Replacements in a nanobody against thioredoxin

The target is thioredoxin from Bacteroidia: MNQRFLNIIKSSKPVVVDFYADWCGPCKAVLPILKKVKEEVKGVRIVKVDVDRNPIIASHFKVHRIPTLIVFKNGEPIWTHEGAFCLEKLKSVLQETKVEK

The starting binder is a nanobody (VHH): QVQLVESGGGVVQPGRSLRLSCAASGSTFSLYFMGWYRQAPGKQRELVASISPDGSSTNYADSVKGRFTISRDNSKNTMYLQMNSLKPEDTAVYYCYAVREVGLSESSIKFEGYWGQGTQVTVSS

Modelled complex:
């Protein structure tokens, strides 16, 4: 599996991974939501994974539908969502994972 | 489902050319997004080139741009990789990959991917 991707998701800060493909119309609706999350939630990293170019990453995390979001912290998936989602649910998940001590 | 069989690998000297083929059977070839991956000893499998179902869009790894050309002939259910100006760094097992969408729901698309068995390319003097 891609070593650079593995290093990215090991972060102690949450990493939002957006699984997409260029042929995926519904995937385009995720972009404005992720932009708002980046603006409104500090300390979050957003990474996009093209499933056509990264079939091994997609297979490892059992991604069979797109768009799929996976939030990682310390190398582990802590939240997974397929398809449409709302901004507030993602923000809530990210706020909870940033709780210190 | 689709079965993929690679051919055309071999041992060649630096600077020479090889042409890989990936023959598909068992399903409609023209529906698949396809690509070539390679894996060198001790390294991770990496994308080399990819091509859209109708052949209109291609993508290449930086390390092969200008030397490799991906193509497909949907009438022959075959994808090709023309590898020119081969270098020792191109030594790897080359894999064919195919993926297609298989279902649409309200807000997501299910997809399925398939791998070939691989063909060895060795570039050495």
């Amino acid at each position: 599996m891609n070593q650079r991707f593995l290093n990215i998701i090991k972060s102690s800060k949450p990493v939002v991974v957006d699984f997409y493909a260029d042929w995926c119309g519904p995937c385009k609706a995720v972009l404005p939501i992720l932009k708002k999350v980046k603006e409104e939630v500090k300390g979050v990293r957003i990474v996009k994974v093209d499933v056509d170019r990264n079939p091994i990453i997609a297979s490892h995390f059992k991604v069979h539908r797109i768009p799929t979001l996976i939030v990682f912290k310390n190398g582990e998936p802590i939240w997974t969502h397929e398809g449409a989602f709302c901004l507030e649910k993602l923000k809530s998940v990210l706020q909870e994972t940033k709780v210190e001590k | 489902q689709v079965q993929l069989v690679e051919s055309g690998g071999g041992v060649v000297q630096p600077g020479r050319s090889l042409r890989l083929s990936c023959a598909a059977s068992g399903s409609t070839f023209s529906l698949y997004f396809m690509g070539w991956y390679r894996q060198a000893p001790g390294k991770q499998r990496e994308l080399v080139a990819s091509i859209s179902p109708d052949g209109s869009s291609t993508n290449y790894a930086d390390s092969v741009k200008g030397r490799f050309t991906i193509s497909r002939d949907n009438s022959k259910n075959t994808m090709y990789l023309q590898m020119n100006s081969l270098k020792p760094e191109d030594t790897a097992v080359y894999y064919c990959y195919a993926v297609r969408e298989v279902g649409l729901s309200e807000s997501s698309i299910k997809f399925e991917g398939y791998w070939g068995q691989g063909t060895q390319v060795t570039v050495s003097s």

The site consists mostly of target loops, with some helical residues. It includes W23 to P26, V51 to R53, P55, V63 to P67, G83, A84 and the N-terminus. The nanobody's CDR3 loop lies along target H64 to I66, while its framework meets the region around target P55. Each chain is numbered sequentially, without an antibody numbering scheme.

All structures and binding outcomes here are computed predictions, not laboratory measurements. Each mutant carries replacements in the binder and is compared with the reference, the best design so far.

Mutant 1 is F33M in CDR1, where phenylalanine rests against target D52. Should it have priority when choosing binders to make?

Result: There is no particular reason, as predicted binding is about the same. Methionine also lies against target D52, so this contact seems not to need a ring. The starting design remains the reference.

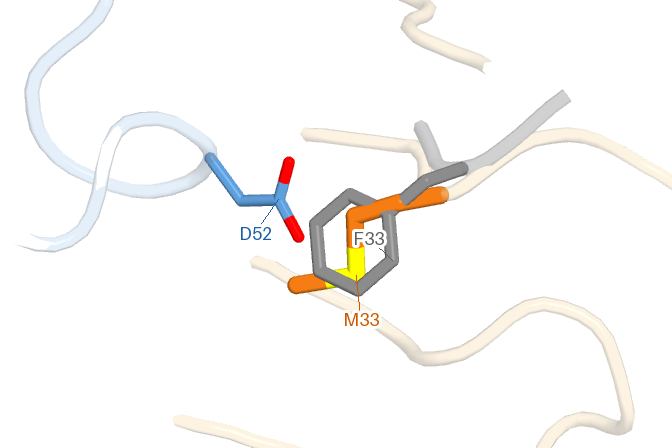
F33M is shown beside target D52, with the old side chain gray, the new one orange and the target blue. Dashes in these pictures mark polar contacts in a single prediction; the text counts only contacts that most of the models share.

Mutant 2 combines F33N with S105D in CDR3. Binder F33 touches target D52, and S105 hydrogen-bonds to target R65. Is this bad news for binding?

Result: Yes, predicted binding suffers greatly, and no reliable bound arrangement emerges. A small polar residue at 33 may lose useful packing, but either replacement could be responsible.

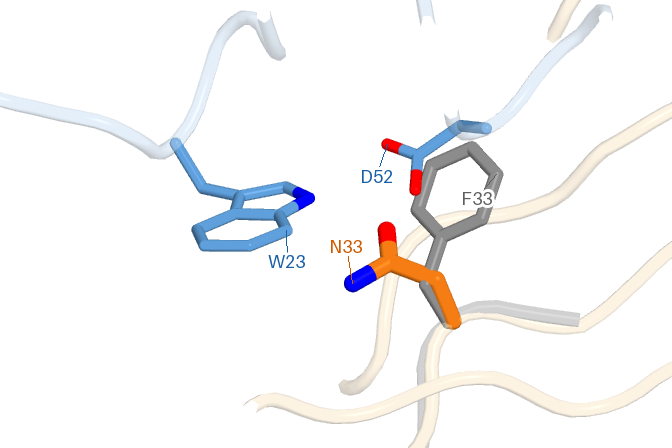
F33N is overlaid on the reference pose near target W23 and D52.

Mutant 3 carries Y97S and S107I, both in CDR3. Binder Y97 lies against target P55, while S107 touches target G83 and A84 and hydrogen-bonds to the latter's backbone. Does the pair favour binding or disfavour it?

Result: It strongly disfavours predicted binding, leaving the nanobody's placement uncertain. Lost packing at 97 and crowding at 107 are both plausible causes.

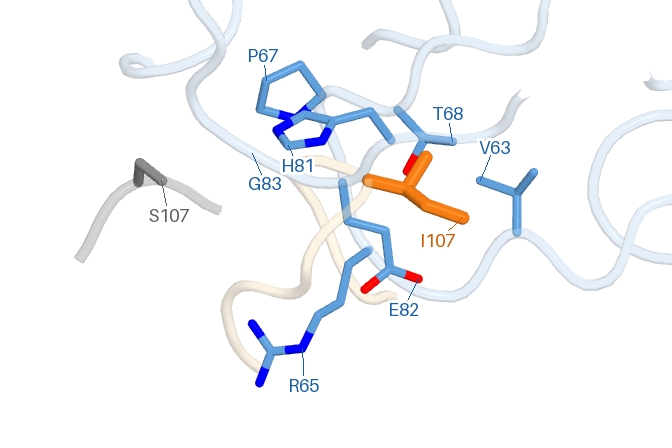
S107I is overlaid on the reference pose near target R65, P67, E82 and G83.

Mutant 4 is S108D, at a CDR3 serine that hydrogen-bonds to target R65. Should it be prioritized?

Result: No, predicted binding falls sharply, with no dependable structure to inspect. Aspartate might seem a natural partner for arginine, but its charge may be costly to bury here or repelled by nearby target E82.

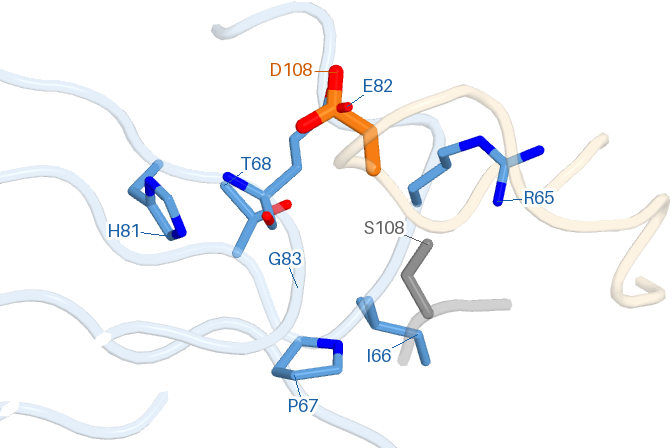
S108D is overlaid on the reference pose near target R65, P67 and E82.

Mutant 5 is Y97Q, which exchanges the ring lying on target P55 for a flexible amide. Is that bad news for binding?

Result: Yes, predicted binding suffers, and the new contacts cannot be assigned reliably. Glutamine probably gives up the ring's packing without supplying a compensating interaction.

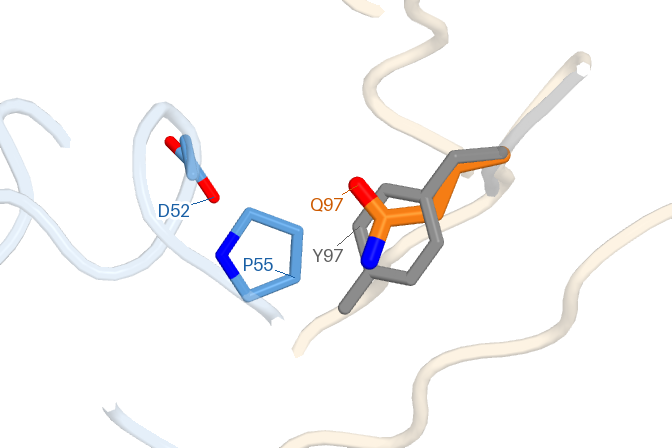
Y97Q is overlaid on the reference pose beside target D52 and P55.

Mutant 6 is N59Y in CDR2, where asparagine only grazes target R53. Does it favour binding or disfavour it?

Result: It favours predicted binding. Tyrosine packs against target R53, and binder S107 gains a hydrogen bond between its backbone and that of target A84. The broad ring probably gives the long arginine side chain more surface to lie on. This mutant becomes the reference.

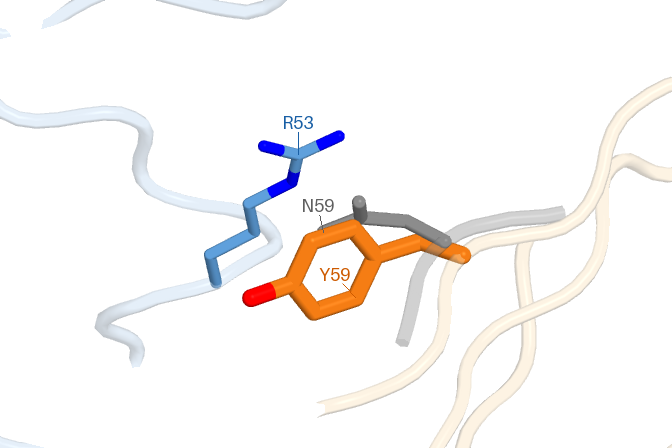
N59Y is shown with target R53.

Mutant 7 pairs S107R with F111P in CDR3. Binder S107 touches target G83 and bonds to target A84. Binder F111 nestles among target W23, V51 and V63 to I66, and its backbone hydrogen-bonds to that of target H64. Does this pair deserve priority?

Result: No, predicted binding drops steeply, and no convincing complex forms. Proline lacks both the aromatic ring and a backbone NH, while arginine may be too large for position 107. Their effects cannot be separated here.

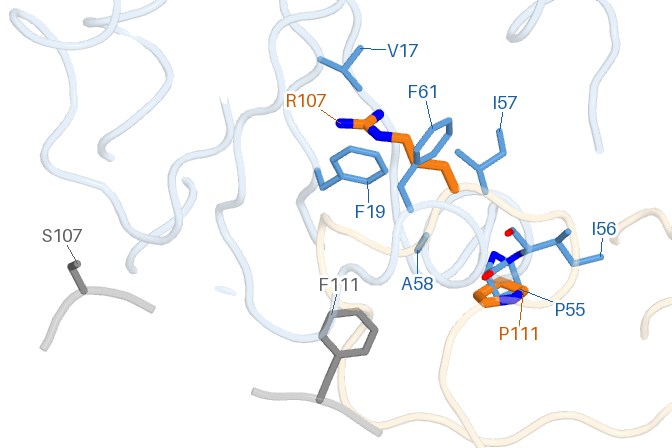
F111P and S107R are overlaid on the reference pose, with target residues including P55, I56, A58 and F61.

Mutant 8 pairs S107R with I109W in CDR3. Binder S107 sits at target G83 and A84, while I109 fits against target W23, C24 and P26 and shares a backbone hydrogen bond with target I66. Is this bad news for binding?

Result: Yes, predicted binding is far worse, and the bound geometry is uncertain. Both replacements add bulk, so either may prevent the loop from settling against the target.

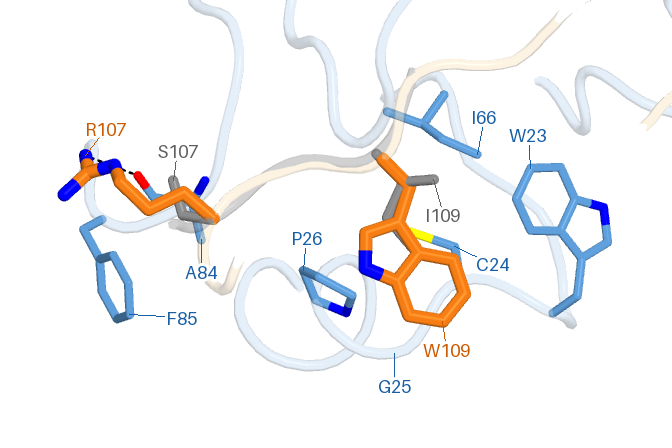
I109W and S107R are shown with target W23, C24, P26, I66 and A84.

Mutant 9 carries Y97H and K110I. Binder Y97 contacts target P55, and K110, also in CDR3, lies alongside target R65. Is binding favoured or disfavoured?

Result: It is strongly disfavoured in the prediction, which gives no trustworthy placement. Histidine may cover the proline less well, or branched isoleucine may fit poorly where flexible lysine lies.

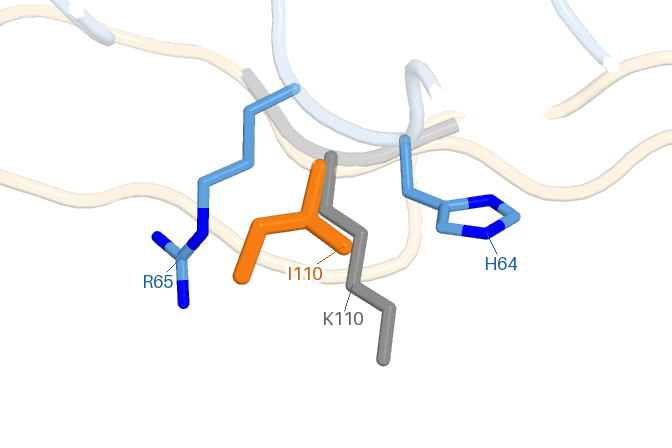
K110I is shown with target H64 and R65.

Mutant 10 combines the reversion Y59N with S108N. Binder Y59 rests on target R53, and S108 hydrogen-bonds to target R65. Should it move up the list to make?

Result: There is no particular reason, since predicted binding hardly changes. Each asparagine both packs and hydrogen-bonds, N59 with target R53 and N108 with target R65. Binder S105 loses its bond to target R65, and S107 its contact with target G83. A neutral amide thus seems acceptable at 108, unlike aspartate, and may offset the loss of the ring at 59. The reference keeps Y59 and S108.

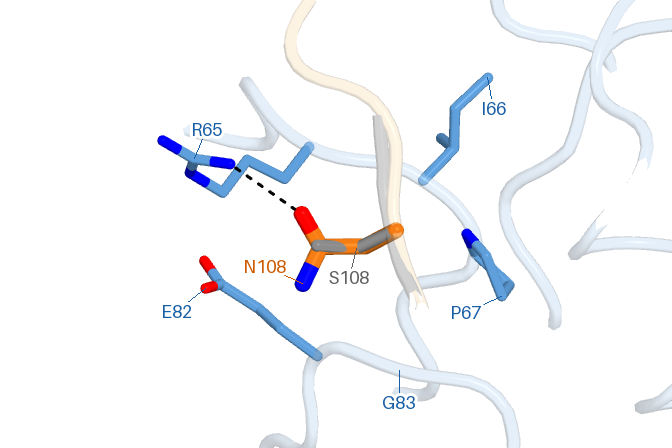
S108N is shown with target R65, I66, P67, E82 and G83.

Mutant 11 carries Y59F and Y97R, replacing tyrosines that lie against target R53 and P55, respectively. Is this bad news for binding?

Result: No, it is good news, as predicted binding rises greatly. Binder F59 keeps the contact with target R53, while R97 still touches target P55 and adds a salt bridge to target D52. Elsewhere, binder R45 leaves target I56, S105 loses its bond to target R65, and the S107 backbone loses its bond to target A84. The new charge pair is a likely source of the gain, although Y59F may contribute. Both replacements enter the reference.

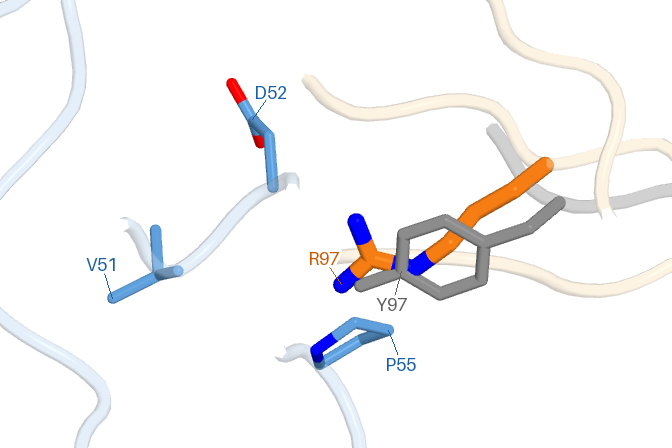
Y97R is shown with target V51, D52 and P55.

Mutant 12 combines F59L and K110D. Binder F59 lies on target R53, and K110 on target R65. Does the pair favour binding or disfavour it?

Result: It heavily disfavours predicted binding, even though D110 stays against target R65 and forms a salt bridge with it. Binder L59 scarcely reaches target R53, E101 leaves target W23, and S108 loses its bond to target R65. Binder S107 now bonds to target A84 through its backbone instead. The salt bridge may come at the expense of the surrounding loop contacts, and losing the ring at 59 may also matter.

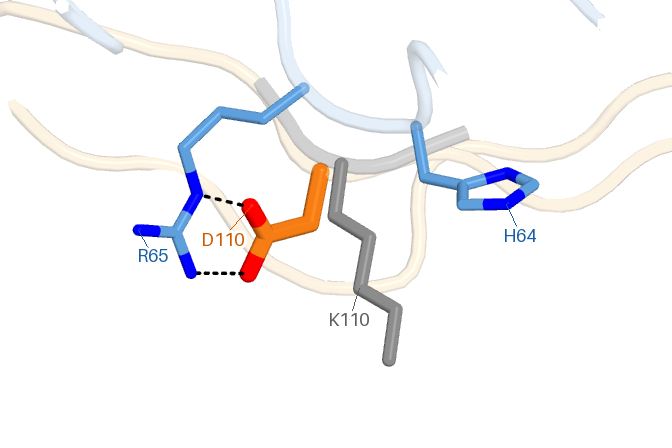
K110D is shown with target H64 and R65.

Mutant 13 carries S105T and F111Y. Binder S105 now only brushes target R65, while F111 sits among target W23, V51 and V63 to I66. Is this one to prioritize?

Result: Yes, predicted binding rises. Binder Y111 packs against target W23, V51, H64 and I66, keeps the backbone bond to target H64, and adds a hydrogen bond to the backbone of target V63. Binder T105 remains marginal, so the tyrosine hydroxyl is the likelier cause, though it is not tested alone. Both replacements join the reference.

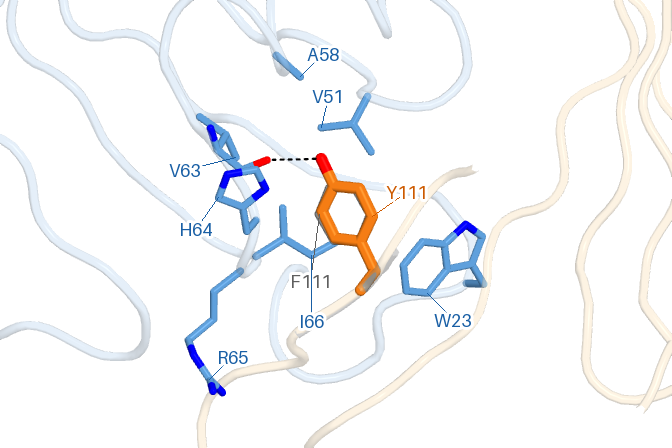
F111Y is shown with target W23, V51, V63, H64 and I66.

Mutant 14 pairs E101D with S107Q. Binder E101, in CDR3, leans on target W23, and S107 touches target A84 and hydrogen-bonds to its backbone. Does this spell trouble for binding?

Result: Yes, predicted binding suffers badly. Binder D101 has no consistent target contact, while Q107 touches target G83 and shares a backbone bond with target A84. Aspartate may be too short to reach the tryptophan, though the longer side chain at 107 could also carry a cost.

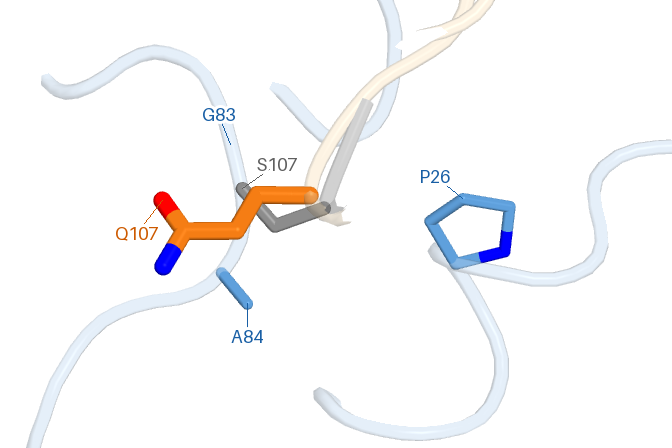
S107Q is shown with target P26, G83 and A84.

Mutant 15 carries F33Y and T105A. In the current reference, binder F33 rests on target W23, and T105 makes only glancing contact with target R65. Is binding favoured or disfavoured?

Result: Neither, it seems from the prediction. Binder Y33 keeps the tryptophan contact and A105 remains peripheral, suggesting that a hydroxyl matters little at either position. The reference stands.

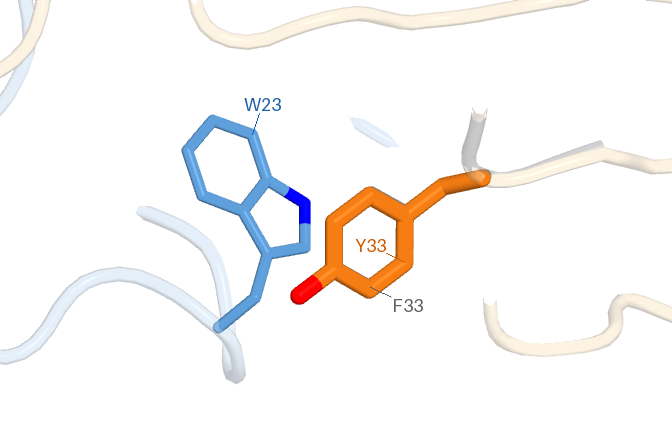
F33Y is shown with target W23.

Mutant 16 combines F33Y with S107T. Binder F33 contacts target W23, and S107 touches and hydrogen-bonds to target A84. Should it have priority?

Result: There is no particular reason, as predicted binding is about level and the reference stands. Binder Y33 stays on target W23, while T107 touches target G83 and A84 and shares a backbone bond with the latter. Threonine is probably small enough to fit.

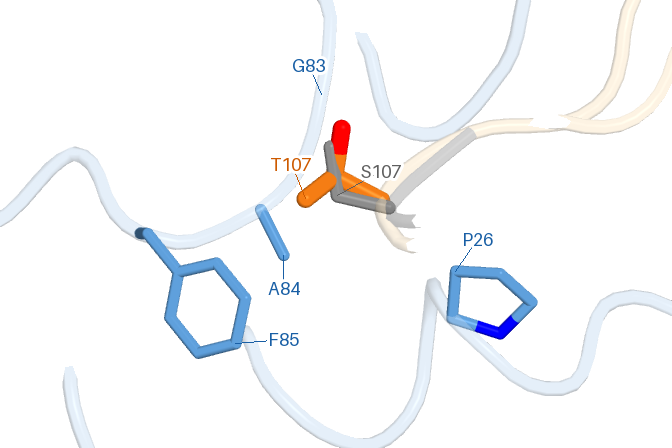
S107T is shown with target P26, G83, A84 and F85.

The best design overall is mutant 13, which carries N59F, Y97R, S105T and F111Y. It has a confidently modelled interface and is predicted to bind far better than the start.

Its sequence is: QVQLVESGGGVVQPGRSLRLSCAASGSTFSLYFMGWYRQAPGKQRELVASISPDGSSTFYADSVKGRFTISRDNSKNTMYLQMNSLKPEDTAVYYCRAVREVGLTESSIKYEGYWGQGTQVTVSS

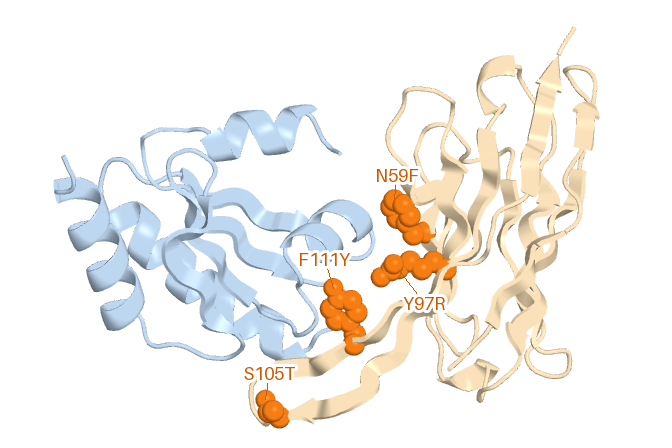
The whole final complex is shown with the target pale blue, the binder pale orange and the side chains that differ from the start as orange spheres.

Against this target, the predictions favour a CDR3 that pairs its backbone with target H64 and I66. It places isoleucine at binder position 109 against target W23, C24 and P26, and an aromatic ring at 111, where tyrosine can also bond to target V63. Binder Y37, L47 and W115 provide framework support around target D52, R53 and P55, though none is varied here.

The predictions also favour an aromatic residue at binder position 59, near target R53, and arginine at 97, against target P55. That arginine's salt bridge to target D52 appears in mutant 11 but is not evident in the final model, so its role is uncertain. Elsewhere in the binder, they support a sizeable hydrophobic or aromatic residue at 33, serine or threonine at 107, a neutral hydrogen-bonding residue at 108, and keeping E101 and K110. Position 105 accepts several small neutral residues.

The clearest replacements to avoid are S108D and Y97Q, each of which lowers predicted binding on its own. Bulky residues at 107, tryptophan at 109, proline at 111, isoleucine at 110 and aspartate at 101, 105 or 110 are also suspect, although they appear only in pairs. In particular, no mutant that adds an acid beside target R65 improves predicted binding, even when a salt bridge forms.